# A nanobody against a DUF4351 protein from Nonomuraea

The target was a DUF4351 domain-containing protein from Nonomuraea, possibly a single domain of it, with this sequence: MGMQTYPYQGEYAESLLAEGEARGEAKGLLKILGVRGIAVPDEVRERIMACEDPAVVDGWLDRAFTVDSVEELFA

The starting binder was a nanobody (VHH) of 121 residues: QVQLVESGGGSVQAGGSLRLSCAASGVTSGIQLLGWFRQAPGKQREFVAAIIISDGSIYYADSVKGRFTITRDNAKNTMYLQMDSLKPEDTAVYYCNATVNIGEGEPRDYWGQGTQVTVSS

Predicted complex (target, then binder):
């Protein structure tokens, strides 16, 4: 029976929390763009949903309330 | 049509607090998003906080998280922005916004006339 090691559990758990946060924010971002009538091509939607860094998605989300096109989101 | 009237702006010292109000009237049933935006002199209007009406989700700009709180009184068609721990960089004209999307055309934005917030060092 081997010992369980702890050095990676905190980093793995933090990584999973960051992924979940980014996914939740990405869904919110797409909802905001939808409410605002901003067209989002399927490829762009997939790119947004695939981002795992919540800080990046949060930056996009701030812009989602003001942009006129999805390209402005990534500028 | 939706009319929006802001109130509660003014001058405070850094570290102080203000509460803004935005009263919505007219045909409000199509509102999908209520938000606060601000514009400092010489800068573009920026997002501050918003509520998505369909699910009550609330969003804040990073620059105000933990200091500003958006709330809504559904019975009065009024939303509020509680602004605590104010900094000089919060100085701006604050606008409330309603986005109406009924699914027949492009969504329409309605804006208040703005209320000045000035934060002195």
């Amino acid at each position: 029976m081997g010992m369980q090691t702890y050095p990676y559990q905190g980093e793995y758990a933090e990584s999973l929390l960051a992924e979940g946060e980014a996914r939740g924010e990405a869904k919110g971002l797409l909802k905001i763009l939808g409410v605002r009538g901003i067209a989002v091509p399927d490829e762009v939607r997939e790119r947004i949903m695939a981002c795992e860094d919540p800080a990046v998605v949060d930056g996009w989300l701030d812009r989602a309330f003001t942009v006129d096109s999805v390209e402005e989101l990534f500028a | 049509q939706v009319q929006l009237v802001e109130s509660g702006g003014g001058s405070v010292q850094a570290g102080g607090s203000l509460r803004l109000s935005c009263a919505a009237s007219g045909v409000t049933s199509g509102i999908q998003l209520l938000g606060w935006f601000r514009q400092a002199p010489g800068k573009q209007r920026e997002f501050v906080a918003a509520i998505i009406i369909s699910d009550g989700s609330i969003y804040y700009a990073d620059s105000v998280k933990g200091r500003f709180t958006i709330t809504r009184d559904n019975a009065k068609n009024t939303m509020y922005l509680q602004m605590d721990s104010l900094k000089p960089e919060d100085t701006a004209v604050y606008y409330c916004n309603a986005t109406v999307n009924i699914g027949e055309g492009e969504p329409r934005d309605y804006w208040g006339q703005g209320t000045q917030v000035t934060v002195s060092s």

Numbering is sequential along each chain and follows no antibody scheme. All structures and effects on binding described here were computed, and none was measured.

The site was largely helical. Target residues I32, V35, L61 and F65 formed a hydrophobic patch, bordered by basic K31 and R36 and acidic D58 and D62. The binder met this patch with L33 in CDR1, A50 and Y59 in CDR2, and framework residues F37 and F47. Each mutant was made from the running best, initially the starting design, and compared with it.

## CDR2 and the hydrophobic patch

L33Q, D55L, S57N and Y59F, applied together, yielded a far looser predicted binder. Binder L33 had rested on target V35 and F65, D55 had formed a salt bridge with target K31, S57 had grazed that lysine, and Y59 had covered target I32, L61 and F65. The mutant could not be placed reliably. Making a hydrophobic contact polar and removing an ion pair were both plausible costs, but could not be separated.

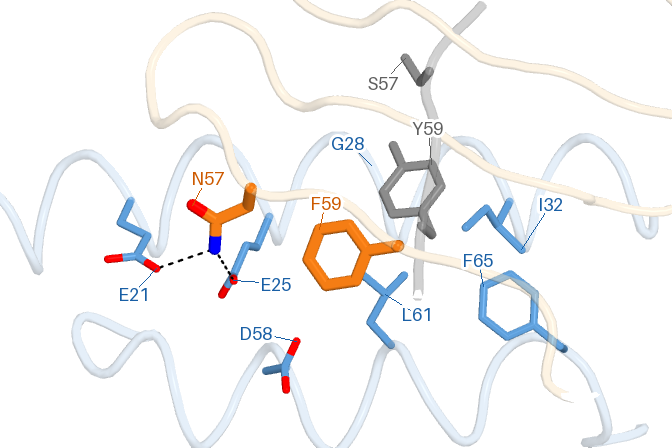
Y59F and S57N near target I32, L61 and F65, with old side chains gray, new ones orange and target residues blue. These views use one predicted model apiece and draw its polar contacts as dashes; only those that persist from model to model count as bonds in the text.

The computed effect of D55E, S57H, T99H and N101G on affinity was detrimental. Binder E55 kept its charge but only brushed target K31, and H57 made no lasting contact. In CDR3, H99 lay against target V35 and R36, while position 101 stayed clear of the target. The added packing may have failed to repay the lost salt bridge.

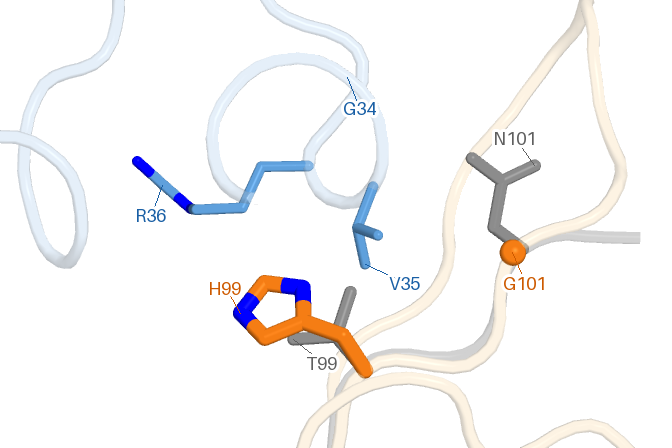
T99H and N101G, with target G34, V35 and R36.

With Y59G present, the binder's hold was predicted to loosen greatly. Glycine removed the whole side chain that had spanned target I32, L61 and F65, and no dependable binding arrangement remained. Lost hydrophobic cover was a likely cause, perhaps compounded by a more flexible backbone.

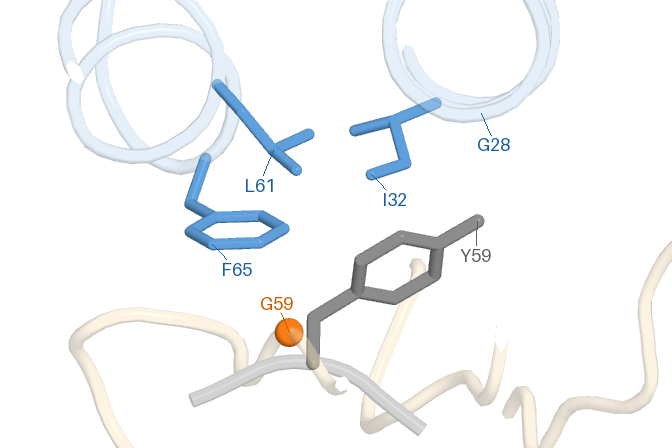
Y59G beside target G28, I32, L61 and F65.

The Y59E mutant was expected to bind far worse. It exchanged the same tyrosine for a carboxylate, and its position on the target was again uncertain. A charge is costly to bury against leucine and phenylalanine, which suggested that position 59 needed nonpolar character as well as bulk.

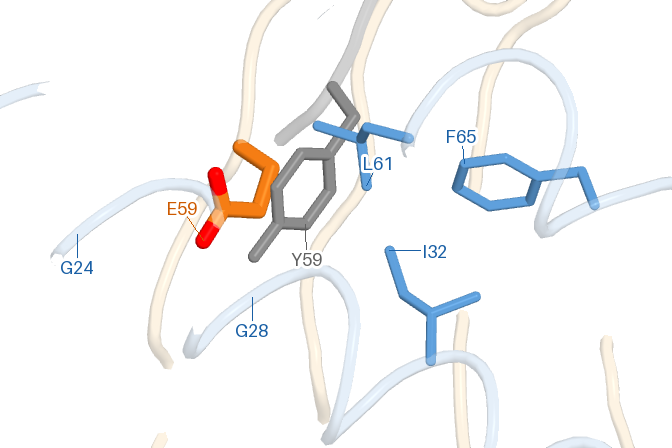
Y59E beside target G24, G28, I32, L61 and F65.

## CDR3 and the edge around target R36

For I58T, T99I, N101D and P107Y, the modelled consequence for complex formation was a loss. Binder Y107 kept the proline's contacts with target R36 and G37 and added V35. Binder I99 reached target R36, and I52 settled against target K31, while positions 58 and 101 remained out of steady contact. The packing grew, so the contacts did not explain the result.

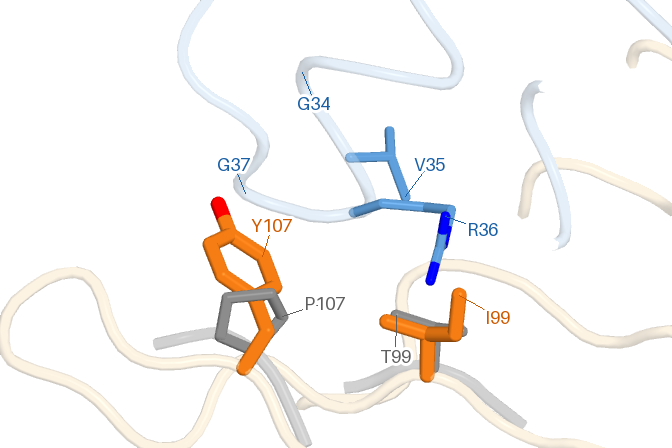
P107Y and T99I near target V35, R36 and G37.

Introduced together, Q32R, I52L, E104K and P107Y were a setback for predicted binding. Binder L52 engaged target K31 and I32 more fully than isoleucine had, and L33 gained target I32, but Y107 traded target R36 and G37 for V35. Binder R32 still only grazed target V35, and K104 had no steady partner. Added positive charge near a basic edge may have hurt, as may the tyrosine, though neither was tested alone.

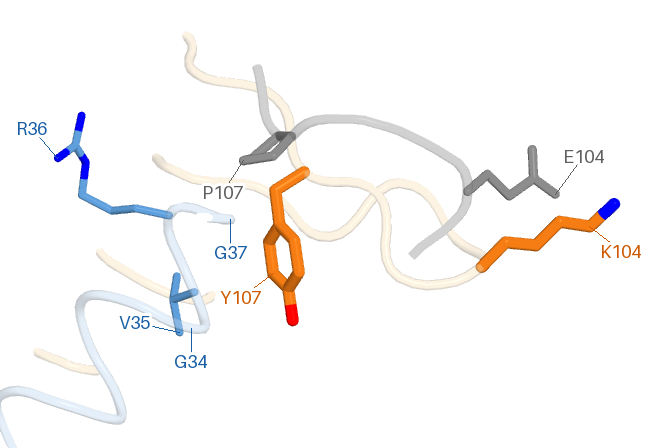
P107Y and E104K, with target V35, R36 and G37.

## The surface around target L61 and F65

Q32Y, A50M, Y59F and P107M yielded a much looser binder in the prediction, with no credible placement on the target. Binder A50 had sat directly against target F65, where methionine may have been too large. However, the contacts of Y59 with the patch and P107 with target R36 and G37 were altered too. The starting design remained the running best.

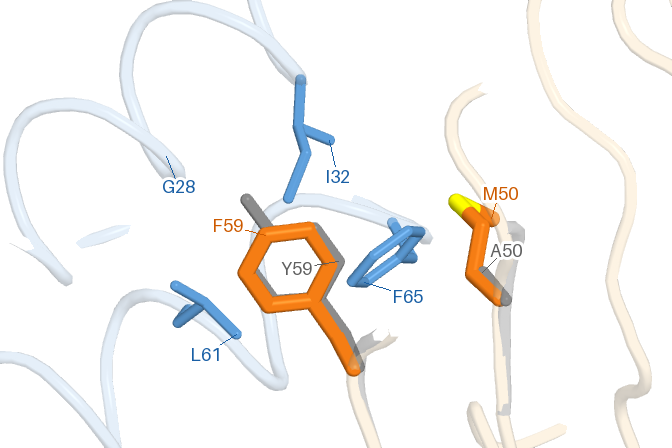
Y59F and A50M laid onto the earlier design's pose, near target I32, L61 and F65.

The predicted effect of S54D, Y59L, E106R and P107V on affinity was beneficial, and this mutant became the running best. Binder D54 formed a salt bridge with target K31, where serine had made no steady contact. L59 lay against target G28 and L61, giving up the tyrosine's contacts with I32 and F65. Binder V107 kept target R36 but not G37, and R106 stayed free.

The binder also shifted. Its L33 gained target I32 and R36, and F47 gained target L61, while F37 left target T66 and A50 drew back from target F65. Binder D62 moved away from the like charge of target D62. The new ion pair, the repacking and the relieved repulsion could each have helped, so no single mutation could be credited.

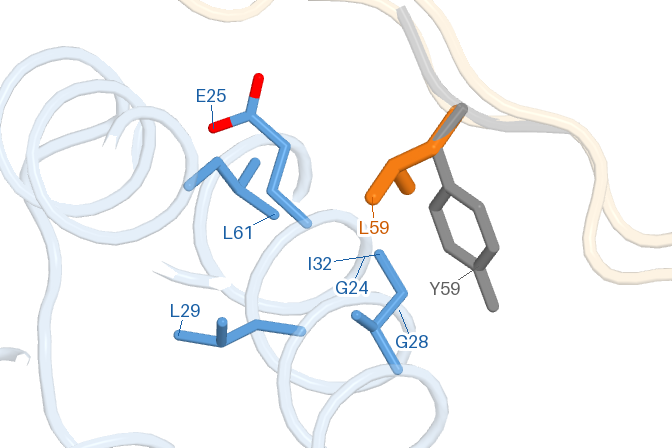
Y59L near target E25, G28, I32 and L61, with the earlier binder laid onto the mutant's pose.

Once L33I, A50Q, D55E and D109G were present, the modelled hold on the target loosened sharply, and no reliable complex emerged. Binder L33 had been central to the patch, whereas A50 and D55 had only light contacts with target F65 and K31, respectively. D109G removed a salt bridge to target R36, and A50Q put a larger, polar group near target F65. Either might have contributed.

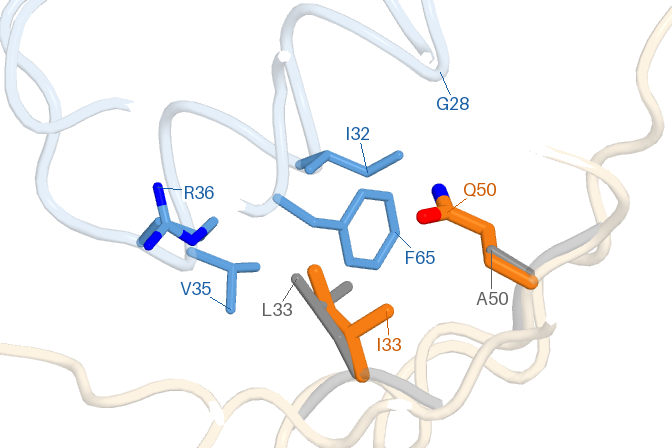
L33I and A50Q laid onto the earlier design's pose, near target I32, V35, R36 and F65.

The mutant carrying L33T, D55N, L59F and T99Q was predicted to bind far worse, and its placement was unresolved. Threonine offered less nonpolar surface than binder L33 had spread over target I32, V35, R36 and F65. Phenylalanine may also have fitted poorly where L59 had met target G28 and L61. Binder D55 and T99 had made only marginal contacts, but their replacement could not be excluded as a cause.

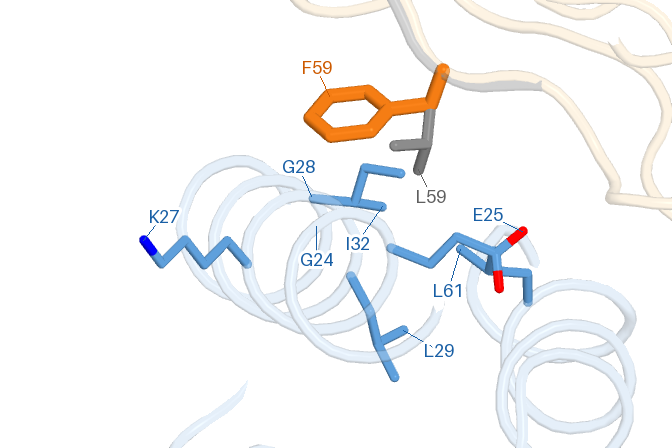
L59F laid onto the earlier design's pose, near target E25, G28, I32 and L61.

## Along the target helix from K31 to R36

For I52V alone, the computed consequence for binding was a loss. Binder I52 had lain against target K31 and I32, and valine, one carbon shorter, reached only K31. The smaller side chain probably filled the space beside the helix less well.

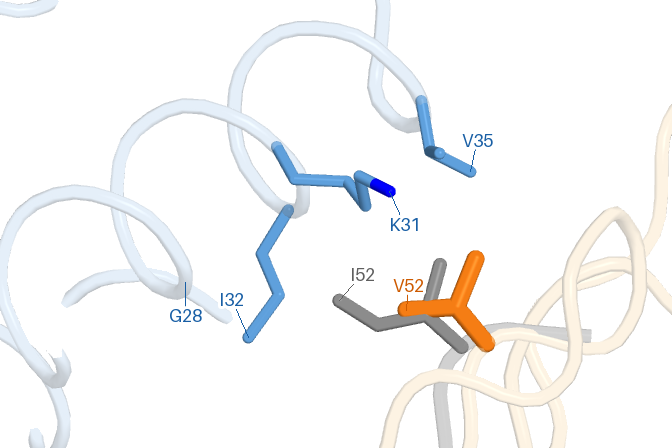
I52V beside target G28, K31, I32 and V35.

Introduced alone, T99V was a large setback for predicted binding. The threonine had only skimmed target R36 and F65, whereas valine pressed on target V35. Binder L33 lost target V35 and R36, and binder D62 lost target P54, although L59 gained target I32. Because threonine and valine have nearly the same shape, the result suggested that the hydroxyl mattered, perhaps by suiting the nearby arginine.

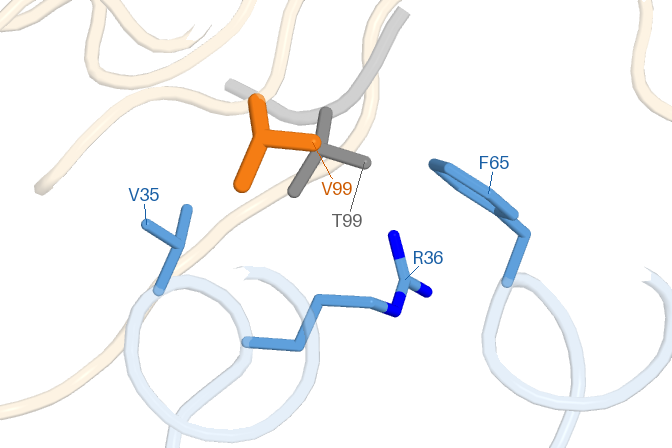
T99V near target V35, R36 and F65.

L33I, applied by itself, yielded a tighter predicted binder and was carried forward into the running best. Isoleucine kept the contacts with target I32, V35 and F65 but released R36, which now formed a hydrogen bond with binder T99. Branching closer to the backbone may have given the arginine room to reach a polar partner. The earlier loss with L33I therefore appeared to depend on the accompanying mutations.

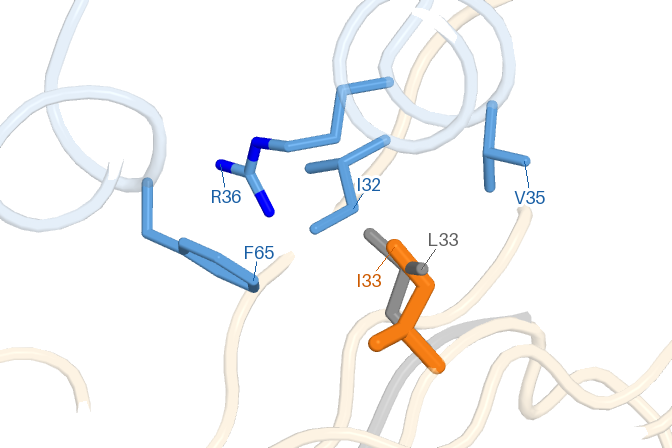
L33I among target I32, V35, R36 and F65.

Essentially no effect on affinity was expected from I52M, and isoleucine was retained. Methionine kept target K31 and lost I32, while binder S63 gained a backbone hydrogen bond to target D58. Valine had lost the same contact and fared worse, so that contact alone was not decisive. Methionine's greater bulk or the new bond may have compensated.

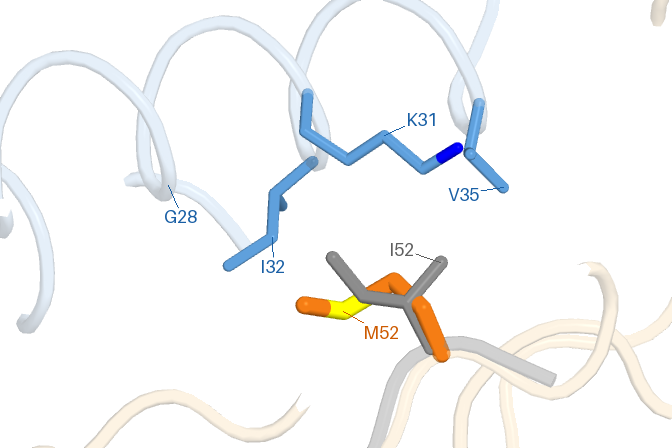
I52M beside target G28, K31, I32 and V35.

With Q32K, I33L, N101E and R108E present, the binder's hold was expected to loosen. Binder K32 stayed on target V35, and neither glutamate found a steady partner. The restored L33 again leaned on target R36, and the hydrogen bond from binder T99 disappeared, mirroring the L33I result. Binder D54 also lost its salt bridge to target K31, and binder D62 its backbone hydrogen bond to target E25, so the reversion was not necessarily the only cause.

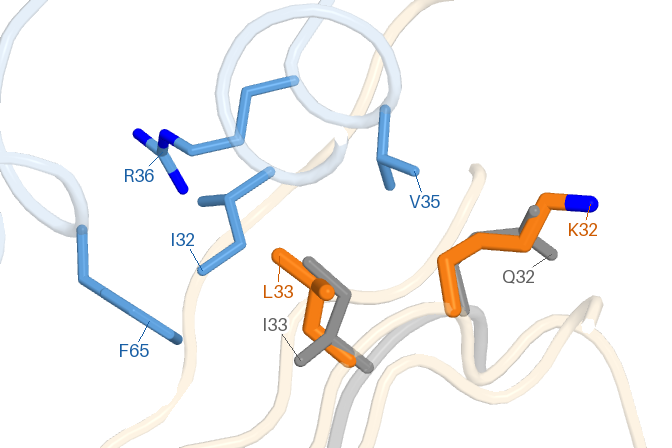
I33L and Q32K near target I32, V35, R36 and F65.

The I52P mutant was modelled as binding far worse. Proline touched target K31 but not I32, the bond between binder T99 and target R36 was lost, and binder D62 approached the like charge of target D58. Proline restricts the backbone and lacks an amide hydrogen, so it may have distorted CDR2 and disturbed the wider fit.

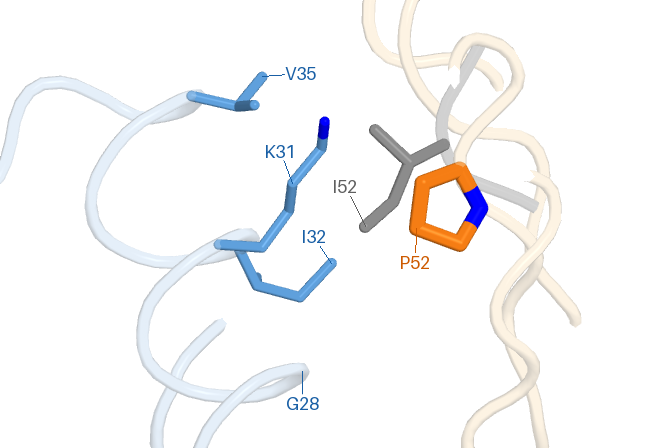
I52P beside target G28, K31, I32 and V35.

## The rim of CDR1 and CDR3

Q32R made no appreciable difference to predicted complex formation and was not kept. Arginine rested on target V35 as glutamine had. Target K31 exchanged its salt bridge with binder D54 for a hydrogen bond with binder S57, which suggested that the lysine could accept more than one polar partner.

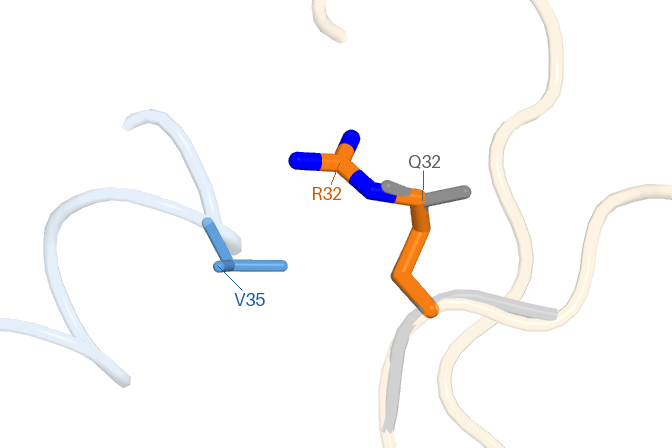
Q32R beside target V35.

Introduced into the running best, N101D was a neutral change for computed binding and was not adopted. Neither asparagine nor aspartate made steady contact with the target, consistent with a position outside the interface.

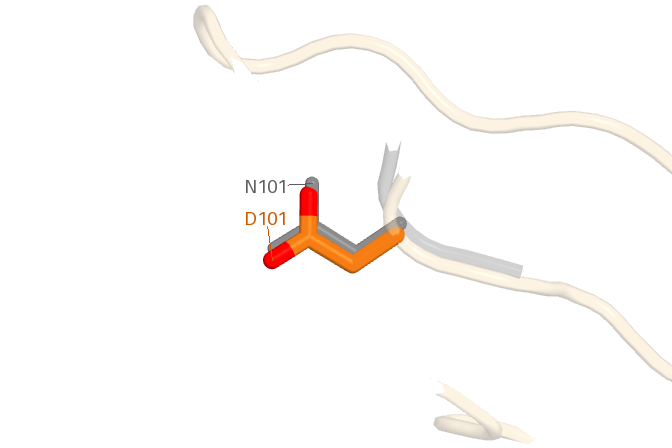
N101D, with no target residue near enough to be drawn.

## The interface as a whole

The overall best design carried L33I, S54D, Y59L, E106R and P107V. It was predicted to bind better than the starting design, with moderate confidence in the modelled interface.

Its sequence was: QVQLVESGGGSVQAGGSLRLSCAASGVTSGIQILGWFRQAPGKQREFVAAIIIDDGSILYADSVKGRFTITRDNAKNTMYLQMDSLKPEDTAVYYCNATVNIGEGRVRDYWGQGTQVTVSS

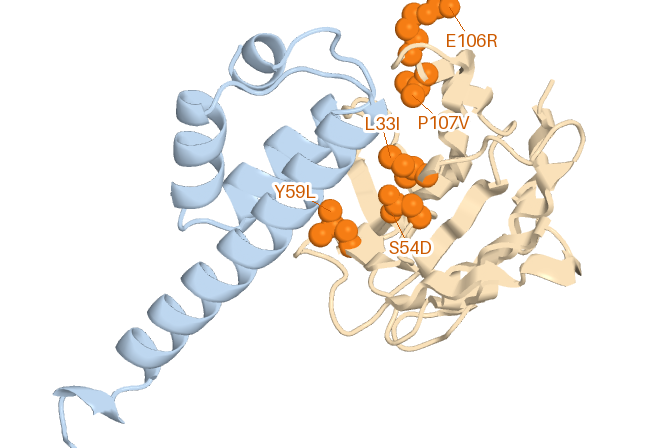
The whole final complex, with the target pale blue, the binder pale orange and side chains that differ from the start as orange spheres.

The predictions favored well-fitted nonpolar side chains over the target's patch. Binder I33 covered target I32, V35 and F65 and was preferred to leucine, while framework F37 and F47 also met target F65. Position 52 suited isoleucine or methionine beside target K31. Position 59 called for hydrophobic bulk against target L61, supplied in the best design by leucine, although its own contribution was never isolated.

Along the basic edge, the favored design offered polar partners: binder D54 and D55 for target K31, and binder D109 and the small, hydroxyl-bearing T99 for target R36, with V107 packed alongside. Binder positions 32 and 101 tolerated arginine and aspartate, respectively.

The predictions argued against glycine or glutamate at binder position 59, valine or proline at 52, and valine at 99. Larger residues at 50, phenylalanine at 59, tyrosine at 107 and removal of D109 appeared only in unfavorable combinations, and so warranted caution without being individually ruled out.